The starting design is an 89-residue minibinder with three helices, directed against bacterial DNA-3-methyladenine glycosylase II.

Starting binder: MKTLEEKIKEWYAKMLILQSAVFGGSLESFSTEQLERFKRVAQRTYIDIYRSLERGGFSEEERELLRDIQVILMIQIVMFERELRRRRQ

Target: MKDKILKFEKKEFHSICNQLFQKDRGLHSIFIKHGYPPFWSRKPNFETLVHIILEQQVSLASAKAALAKLKNKIGSVTAPKILLLSDIELRECYFSRQKTSYVRDLAKFVLSKRLLTIA

In silico complex, binder last:
Amino acid sequence: MKDKILKFEKKEFHSICNQLFQKDRGLHSIFIKHGYPPFWSRKPNFETLVHIILEQQVSLASAKAALAKLKNKIGSVTAPKILLLSDIELRECYFSRQKTSYVRDLAKFVLSKRLLTIA
Amino acid sequence: MKTLEEKIKEWYAKMLILQSAVFGGSLESFSTEQLERFKRVAQRTYIDIYRSLERGGFSEEERELLRDIQVILMIQIVMFERELRRRRQ
Repeated sequence: MKDKILKFEKKEFHSICNQLFQKDRGLHSIFIKHGYPPFWSRKPNFETLVHIILEQQVSLASAKAALAKLKNKIGSVTAPKILLLSDIELRECYFSRQKTSYVRDLAKFVLSKRLLTIA
Repeated sequence: MKTLEEKIKEWYAKMLILQSAVFGGSLESFSTEQLERFKRVAQRTYIDIYRSLERGGFSEEERELLRDIQVILMIQIVMFERELRRRRQ
């Protein structure tokens, strides 16, 4: 239910990207190097961002398996829970060293923003 | 004239495109000039979202989504800036 707020199909997503590439040389240069970004029609919450990170440079099946293994280990994917995992534990969930570093930085940033909001 | 939904879709797409530049060792493969431009695009998008939120008209779910997109953009800006600083040493 919450993951359906942003409903558009892959073809619509690619069309929007194409319009952006025509308007901005910087965005176009990313397309030249990497093609279209992976698309998910889900809300970009923390779990979705972790999933997007896992999709980089691997098959969708491999990314899905990594996310499933992570969810089996910790349940819901949240910033506090990610920071409790060791390098070894994340590697067991098929996280590369670079993905591990990025996911941890993301989690730390998200938590710091939440603490500032509370204060 | 773009609807609020169309604006959200564009901002989301920009964030995802920029994410491809940040991830997987990709930052090192871009020129300094490209990284400067990526940072400017992310900053502009953040400001555009901020201004649109001030005007209002979004549901509470849409506002939550937009603030999450802004958090990601801010992280991307930091990542671009870190690589740019590394190059100047």

All structures and binding effects here are computed, not measured, and may be mistaken.

Helix 1 supplies much of the interface. Its Tyr12, Leu16 and Ile17 cover a largely nonpolar target surface that includes Phe8, Phe13, Phe21 and Pro37, while its Lys9 forms a salt bridge with target Glu12. Helix 2 rests near target Leu27, and helix 3 runs past target Leu49, Leu106 and Phe109. Each design below mutates the binder and is compared with the incumbent, the best design so far.

Problem: Explain whether the A13R, V22S variant gains or loses affinity relative to the starting design.

Solution: It is predicted to lose a great deal. Binder Ala13 originally touches target Phe13, and Val22 has no stable partner. The variant cannot be placed reliably on the target, and this design alone does not show which mutation is responsible.

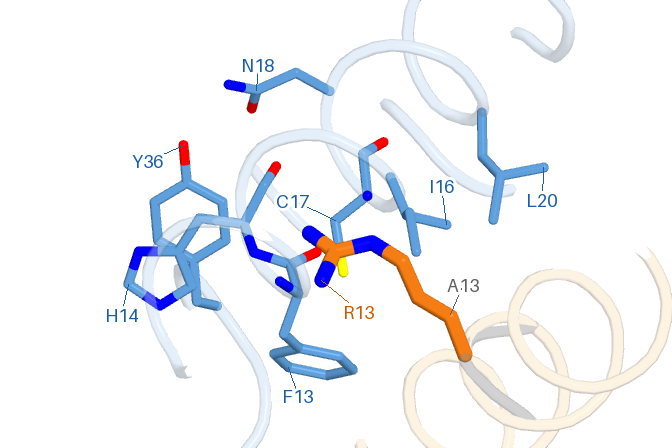
A13R laid onto the earlier pose, with the old side chain gray, the new one orange and target residues, including Phe13, Ile16 and Cys17, blue. Throughout, dashed lines are the polar contacts of just the one model drawn; the text follows the consensus of the predictions, so the two can differ.

Problem: Does L16N reduce the binder's affinity for the target?

Solution: Yes, predicted affinity decreases. Like leucine, binder Asn16 touches target Phe13 and Pro37, and it adds a hydrogen bond to Trp40, but the pose shifts and contacts elsewhere disappear. A polar amide probably suits this greasy patch less well.

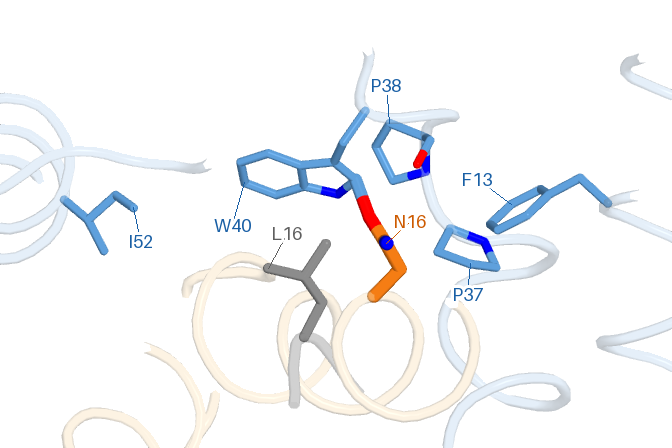
L16N beside target Phe13, Pro37 and Trp40.

Problem: Might the S20Q, D68L variant be expected to bind more poorly?

Solution: No; it is expected to bind better and becomes the incumbent. Binder Ser20 touches target His34, whereas Gln20 also reaches Ile30 and Pro37 and hydrogen-bonds through its backbone to His34. Binder Asp68 only grazes the target loop around Pro44, whereas Leu68 settles against target Leu49. Either the longer reach or the new nonpolar contact could explain the gain.

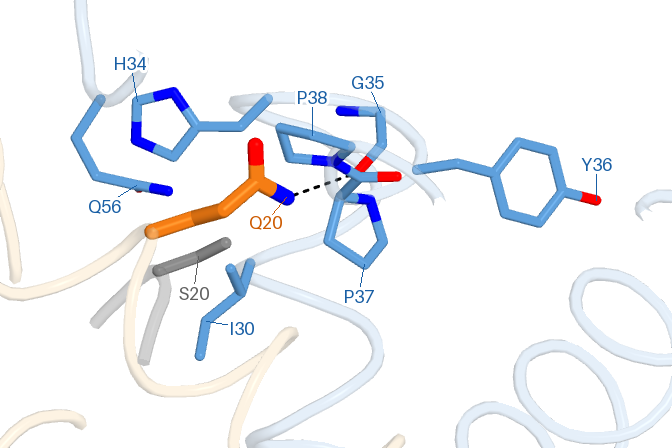
S20Q beside target Ile30, His34 and Pro37.

Problem: Is the pair L16M and V71A bad news for binding?

Solution: No, the prediction is good news, and both mutations are carried forward. Binder Met16 keeps target Pro37 and Ile52 and trades Phe13 for Pro38, while binder Ala71 touches target Phe109 just as valine does. Flexible, nonpolar methionine may fit more comfortably, but the two effects are not separated.

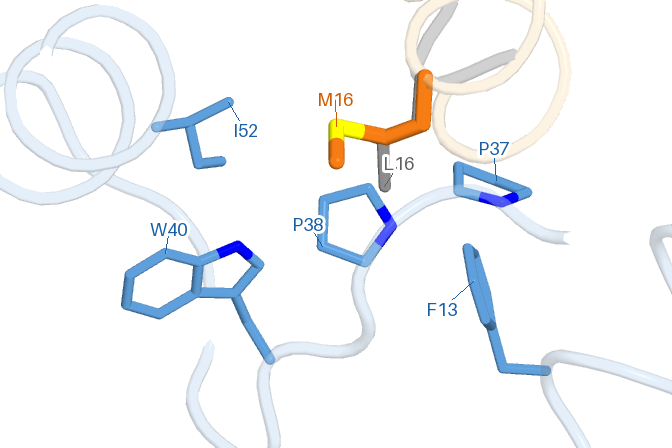
L16M among target Phe13, Pro37, Pro38 and Ile52.

Problem: Explain whether the L68D, I75A variant gains or loses affinity compared with the incumbent.

Solution: It loses predicted affinity. Binder Leu68 nestles among target Asn45, Phe46, Leu49 and Val110, a site that aspartate hardly engages. Binder Ala75 keeps target Tyr102 and Phe109 but gives up Asp105 and Leu106. Both positions shed contacts, so either could be at fault.

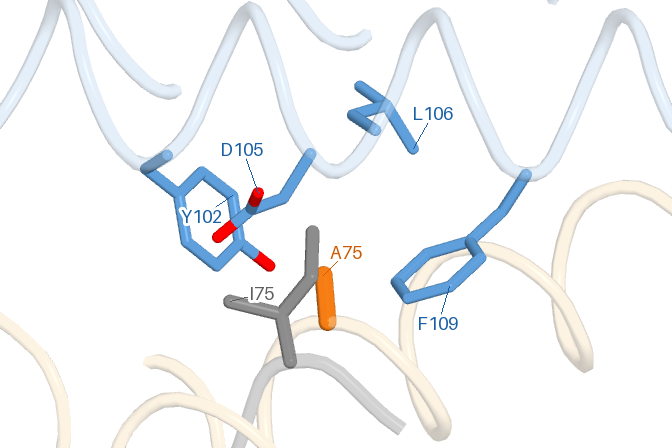
I75A facing target Tyr102, Asp105, Leu106 and Phe109.

Problem: Does A21E reduce affinity?

Solution: Yes, computed affinity falls. Both alanine and glutamate touch target Ile30, so the mutation brings a charge up to a hydrocarbon side chain without gaining a salt bridge. The likely cost is stripping water from the carboxylate.

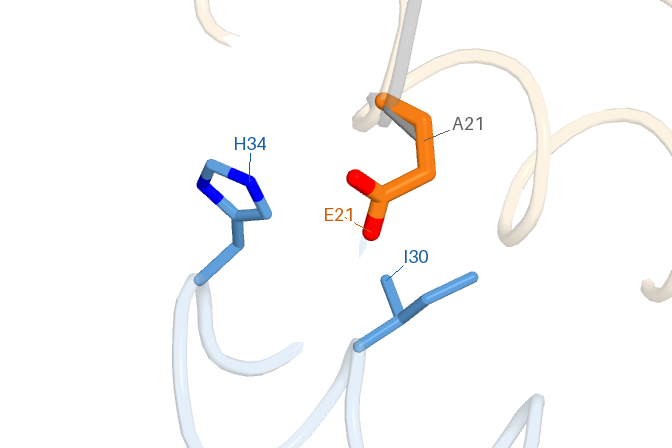
A21E near target Ile30 and His34, with the old binder laid onto the new pose.

Problem: Might K9L with I72W weaken binding?

Solution: Yes, poorer binding is expected. Binder Leu9 still touches target Phe8 and Ile16 but lacks lysine's salt bridge to Glu12 and hydrogen bond to the Lys7 backbone. At binder position 72, tryptophan exchanges target Tyr102 and Leu106 for Leu49, Ile52 and Ile53. The lost charge, the added bulk or both may matter.

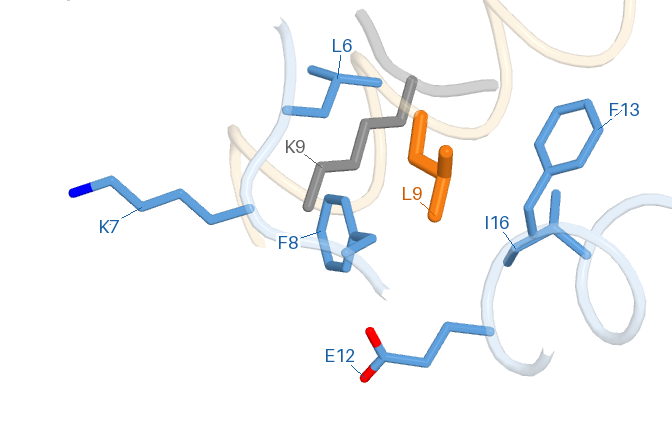
K9L beside target Lys7, Phe8, Glu12 and Ile16.

Problem: Is A13R on its own bad news for binding?

Solution: Yes, very bad news in the prediction. Binder Ala13 lies just at the edge of contact with target Phe13, Ile16, Cys17 and Leu20, and arginine again leaves no dependable pose. This nonpolar space apparently cannot hold a long, charged side chain, which would suffice to explain the earlier result with V22S.

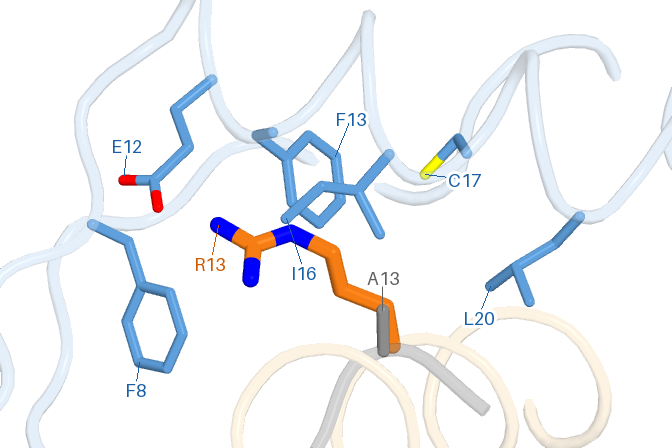
A13R among target Phe13, Ile16, Cys17 and Leu20.

Problem: Explain whether the K9Q, A71M variant gains or loses affinity.

Solution: It is modelled to lose affinity. Binder Gln9, like Leu9, forfeits the bonds to target Glu12 and Lys7, while methionine moves the contact at binder position 71 from target Phe109 to Val110. The pattern suggests that lysine's charge is useful, although neither replacement is tested alone.

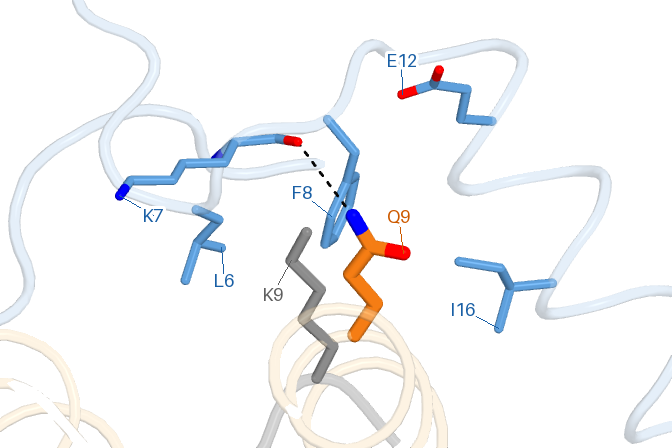
K9Q beside target Lys7, Phe8 and Glu12.

Problem: Does Q19F with F30L reduce affinity?

Solution: Yes, predicted affinity drops. Binder Gln19 hydrogen-bonds to target Gln56 and Tyr102, whereas phenylalanine lies against Leu49 and Ile52 in a shifted pose. Binder Phe30 covers target Ile30 and Lys33, but leucine merely brushes Lys33. The new nonpolar contacts seem not to repay these combined losses.

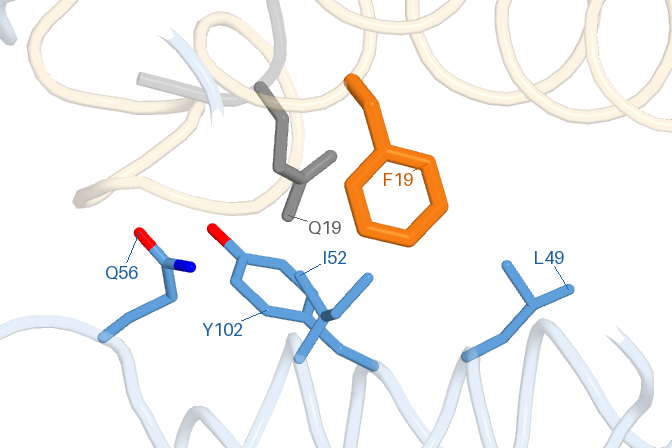
Q19F among target Leu49, Ile52, Gln56 and Tyr102.

Problem: Might the E10L, L68R variant bind more poorly?

Solution: Yes, much poorer binding is expected. Binder Leu10 keeps target Leu20 and adds Ile16. Binder Arg68, however, abandons target Phe46, Leu49 and Val110 and lies along Pro44 and Asn45. Leaving that hydrophobic site is a plausible cause, though E10L may contribute.

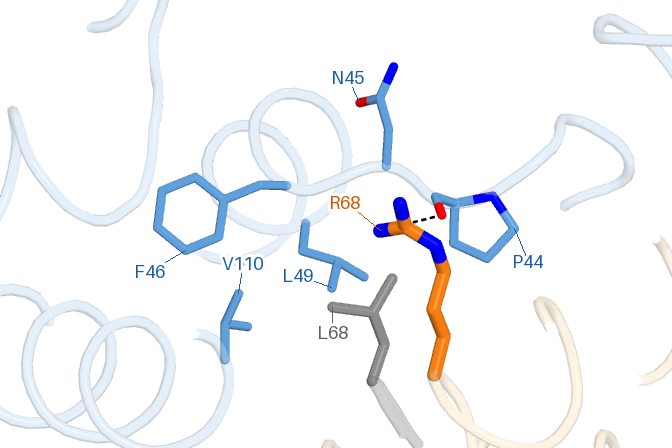
L68R near target Pro44, Asn45, Phe46 and Leu49.

Problem: Is Q76E bad news for binding?

Solution: The predicted news is neither good nor bad, so the incumbent stays. Glutamine and glutamate both only skim target Tyr102, and the charge can probably remain in water.

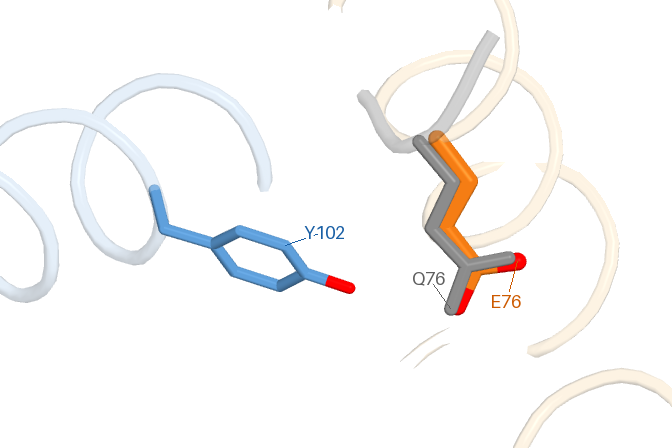
Q76E near target Tyr102.

Problem: Explain whether the Y50T, L65N variant gains or loses affinity.

Solution: Neither; predicted affinity is roughly conserved, and the mutations are not kept. Binder Thr50 loses tyrosine's contact with target Leu115, and binder Asn65 retains target Pro44 but lets go of Leu6. These contacts near the ends of the target chain appear dispensable.

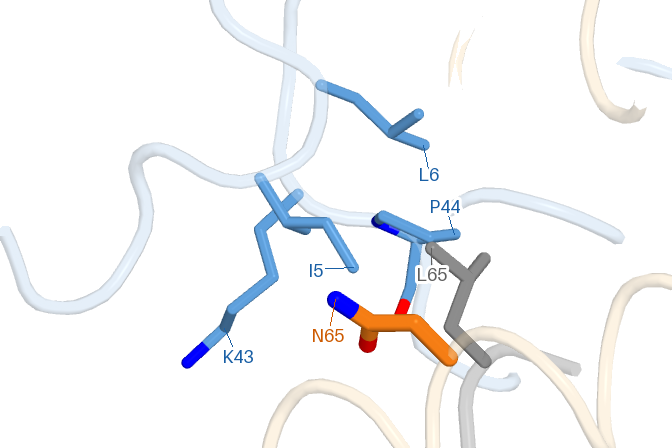
L65N near target Leu6 and Pro44.

Problem: Does I72T reduce affinity?

Solution: No, computed affinity increases, making this the new incumbent. Binder Ile72 presses against target Tyr102 and Leu106, which threonine scarcely reaches, so the local contacts do not explain the gain. A smaller side chain may let its neighbours settle, as binder Met15 now meets target Leu49.

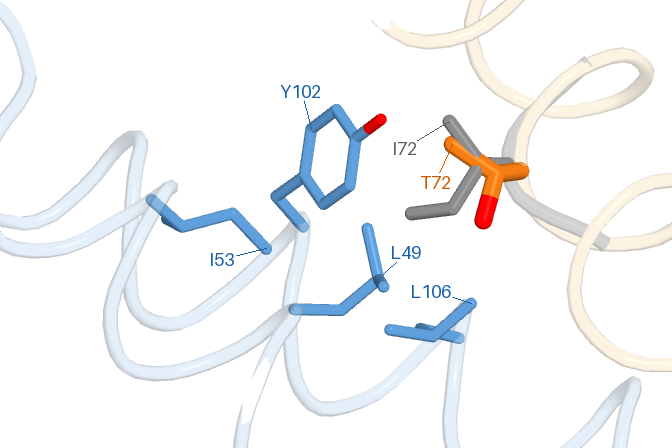
I72T among target Leu49, Tyr102 and Leu106.

Problem: Might I17M with Q76M weaken binding?

Solution: Yes, far weaker binding is expected. Binder Ile17 sits among target Cys17, Leu20, Phe21, Leu27, Ile30 and Pro37, and methionine keeps all but Ile30. Binder Met76 loses glutamine's faint contact with target Tyr102. Isoleucine's branched shape may matter, but these modest changes do not fully explain so large a loss, and neither mutation is isolated.

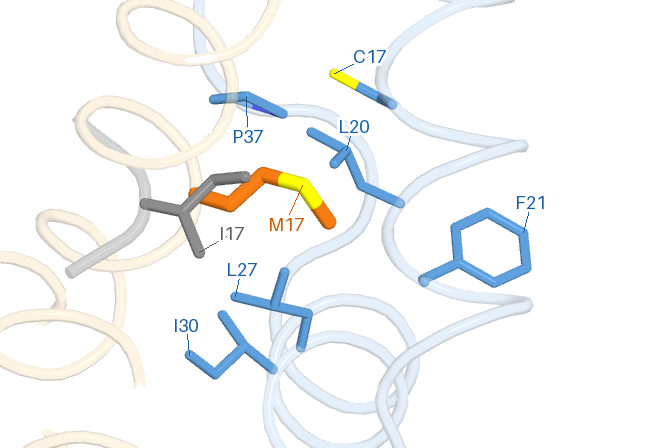
I17M among target Cys17, Phe21, Leu27 and Ile30.

Problem: Is L68R alone bad news for binding?

Solution: Yes, the predicted loss is severe. Binder Leu68 contacts target Asn45, Phe46, Leu49 and Leu106, whereas arginine ends up near the positive charge of target Lys43 and the pose shifts. Lost hydrophobic burial and repulsion probably combine, and the loss does not require E10L.

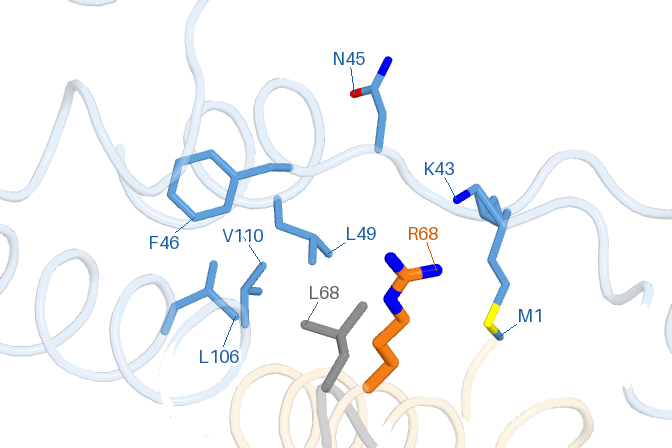
L68R near target Lys43, Phe46, Leu49 and Leu106.

Problem: Explain whether the Q20E, L68A variant gains or loses affinity.

Solution: Its predicted affinity falls sharply. Binder Glu20 touches target Pro37 and Pro38 but lacks the hydrogen bonds that Gln20 makes with target His34 and Gly35. Unlike an amide, a carboxylate cannot donate to a backbone carbonyl. Binder Ala68 is almost out of reach of leucine's target partners Leu49 and Leu106, so both mutations may hurt.

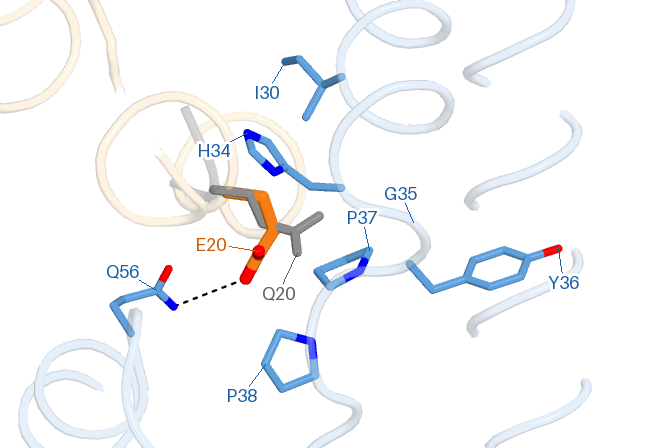
Q20E beside target His34, Gly35, Pro37 and Pro38.

Problem: Does I75A alone reduce affinity?

Solution: No, predicted affinity rises, and the mutation joins the incumbent. Binder Ala75 loses target Phe109 but keeps Tyr102, Asp105 and Leu106. Binder Gln20 meanwhile trades its hydrogen bond to target Gly35 for bonds to Gln56 and the His34 backbone, suggesting that less bulk lets the binder reseat. L68D now looks the likelier cause of the earlier paired loss, although that design also lacks I72T.

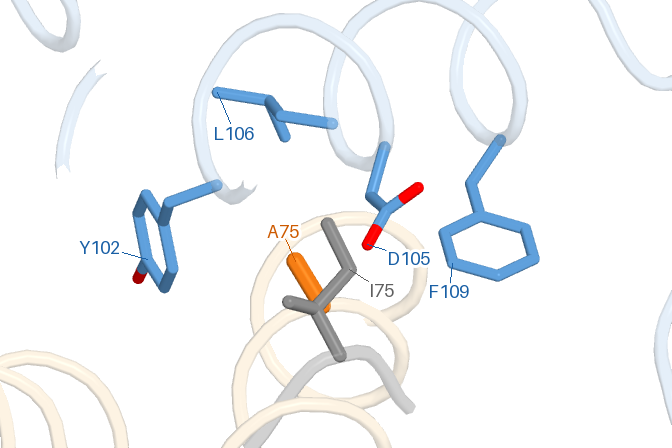
I75A beside target Tyr102, Asp105, Leu106 and Phe109.

Problem: Might the Q43R variant bind more poorly?

Solution: No; similar binding is expected, and the incumbent stands. Binder Gln43 touches target Ile118, while arginine finds no lasting partner. Binder Tyr46 and Tyr50 also lose contacts with the target's tail, again suggesting that it contributes little.

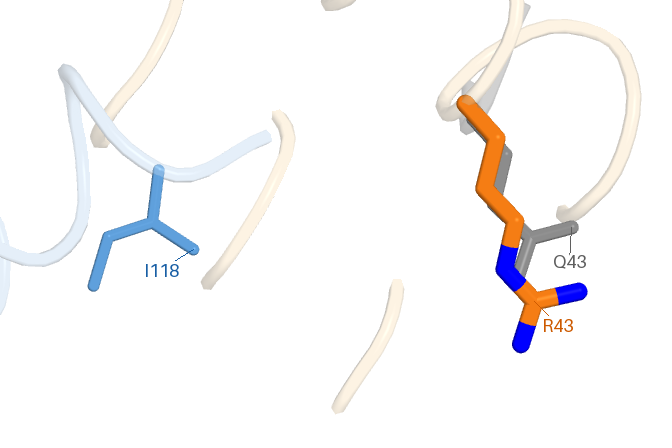
Q43R near target Ile118.

The best design overall carries L16M, S20Q, D68L, V71A, I72T and I75A. It is predicted to bind far better than the start, with a confidently modelled interface.

Final binder: MKTLEEKIKEWYAKMMILQQAVFGGSLESFSTEQLERFKRVAQRTYIDIYRSLERGGFSEEERELLRLIQATLMAQIVMFERELRRRRQ

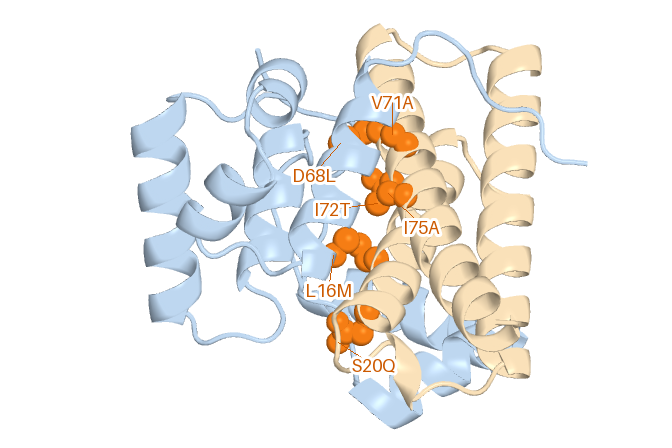
The final complex, with the target pale blue, the binder pale orange and side chains that differ from the start as orange spheres.

The predictions favor a binder whose helix 1 matches the target's nonpolar surface, with a small Ala13, a flexible Met16 by target Pro37, Ile17 among target Phe21, Leu27 and Ile30, and Ala21 against target Ile30. Binder Tyr12 and Phe23 make broad contacts but are untested. On the evidence of paired mutations, polar side chains are favored where they have partners: binder Lys9 with target Glu12, binder Gln19 with target Gln56 and Tyr102, and binder Gln20 with the target backbone around His34.

On helix 3, the predictions favor leucine at position 68, reaching toward target Leu49, and small side chains at 71, 72 and 75, facing the target helix that bears Tyr102 and Leu106. Binder positions 43, 50 and 65 appear tolerant. The changes to avoid are arginine at 13, asparagine at 16, glutamate at 21 and a charge at 68, all of which put polar groups against nonpolar parts of the target.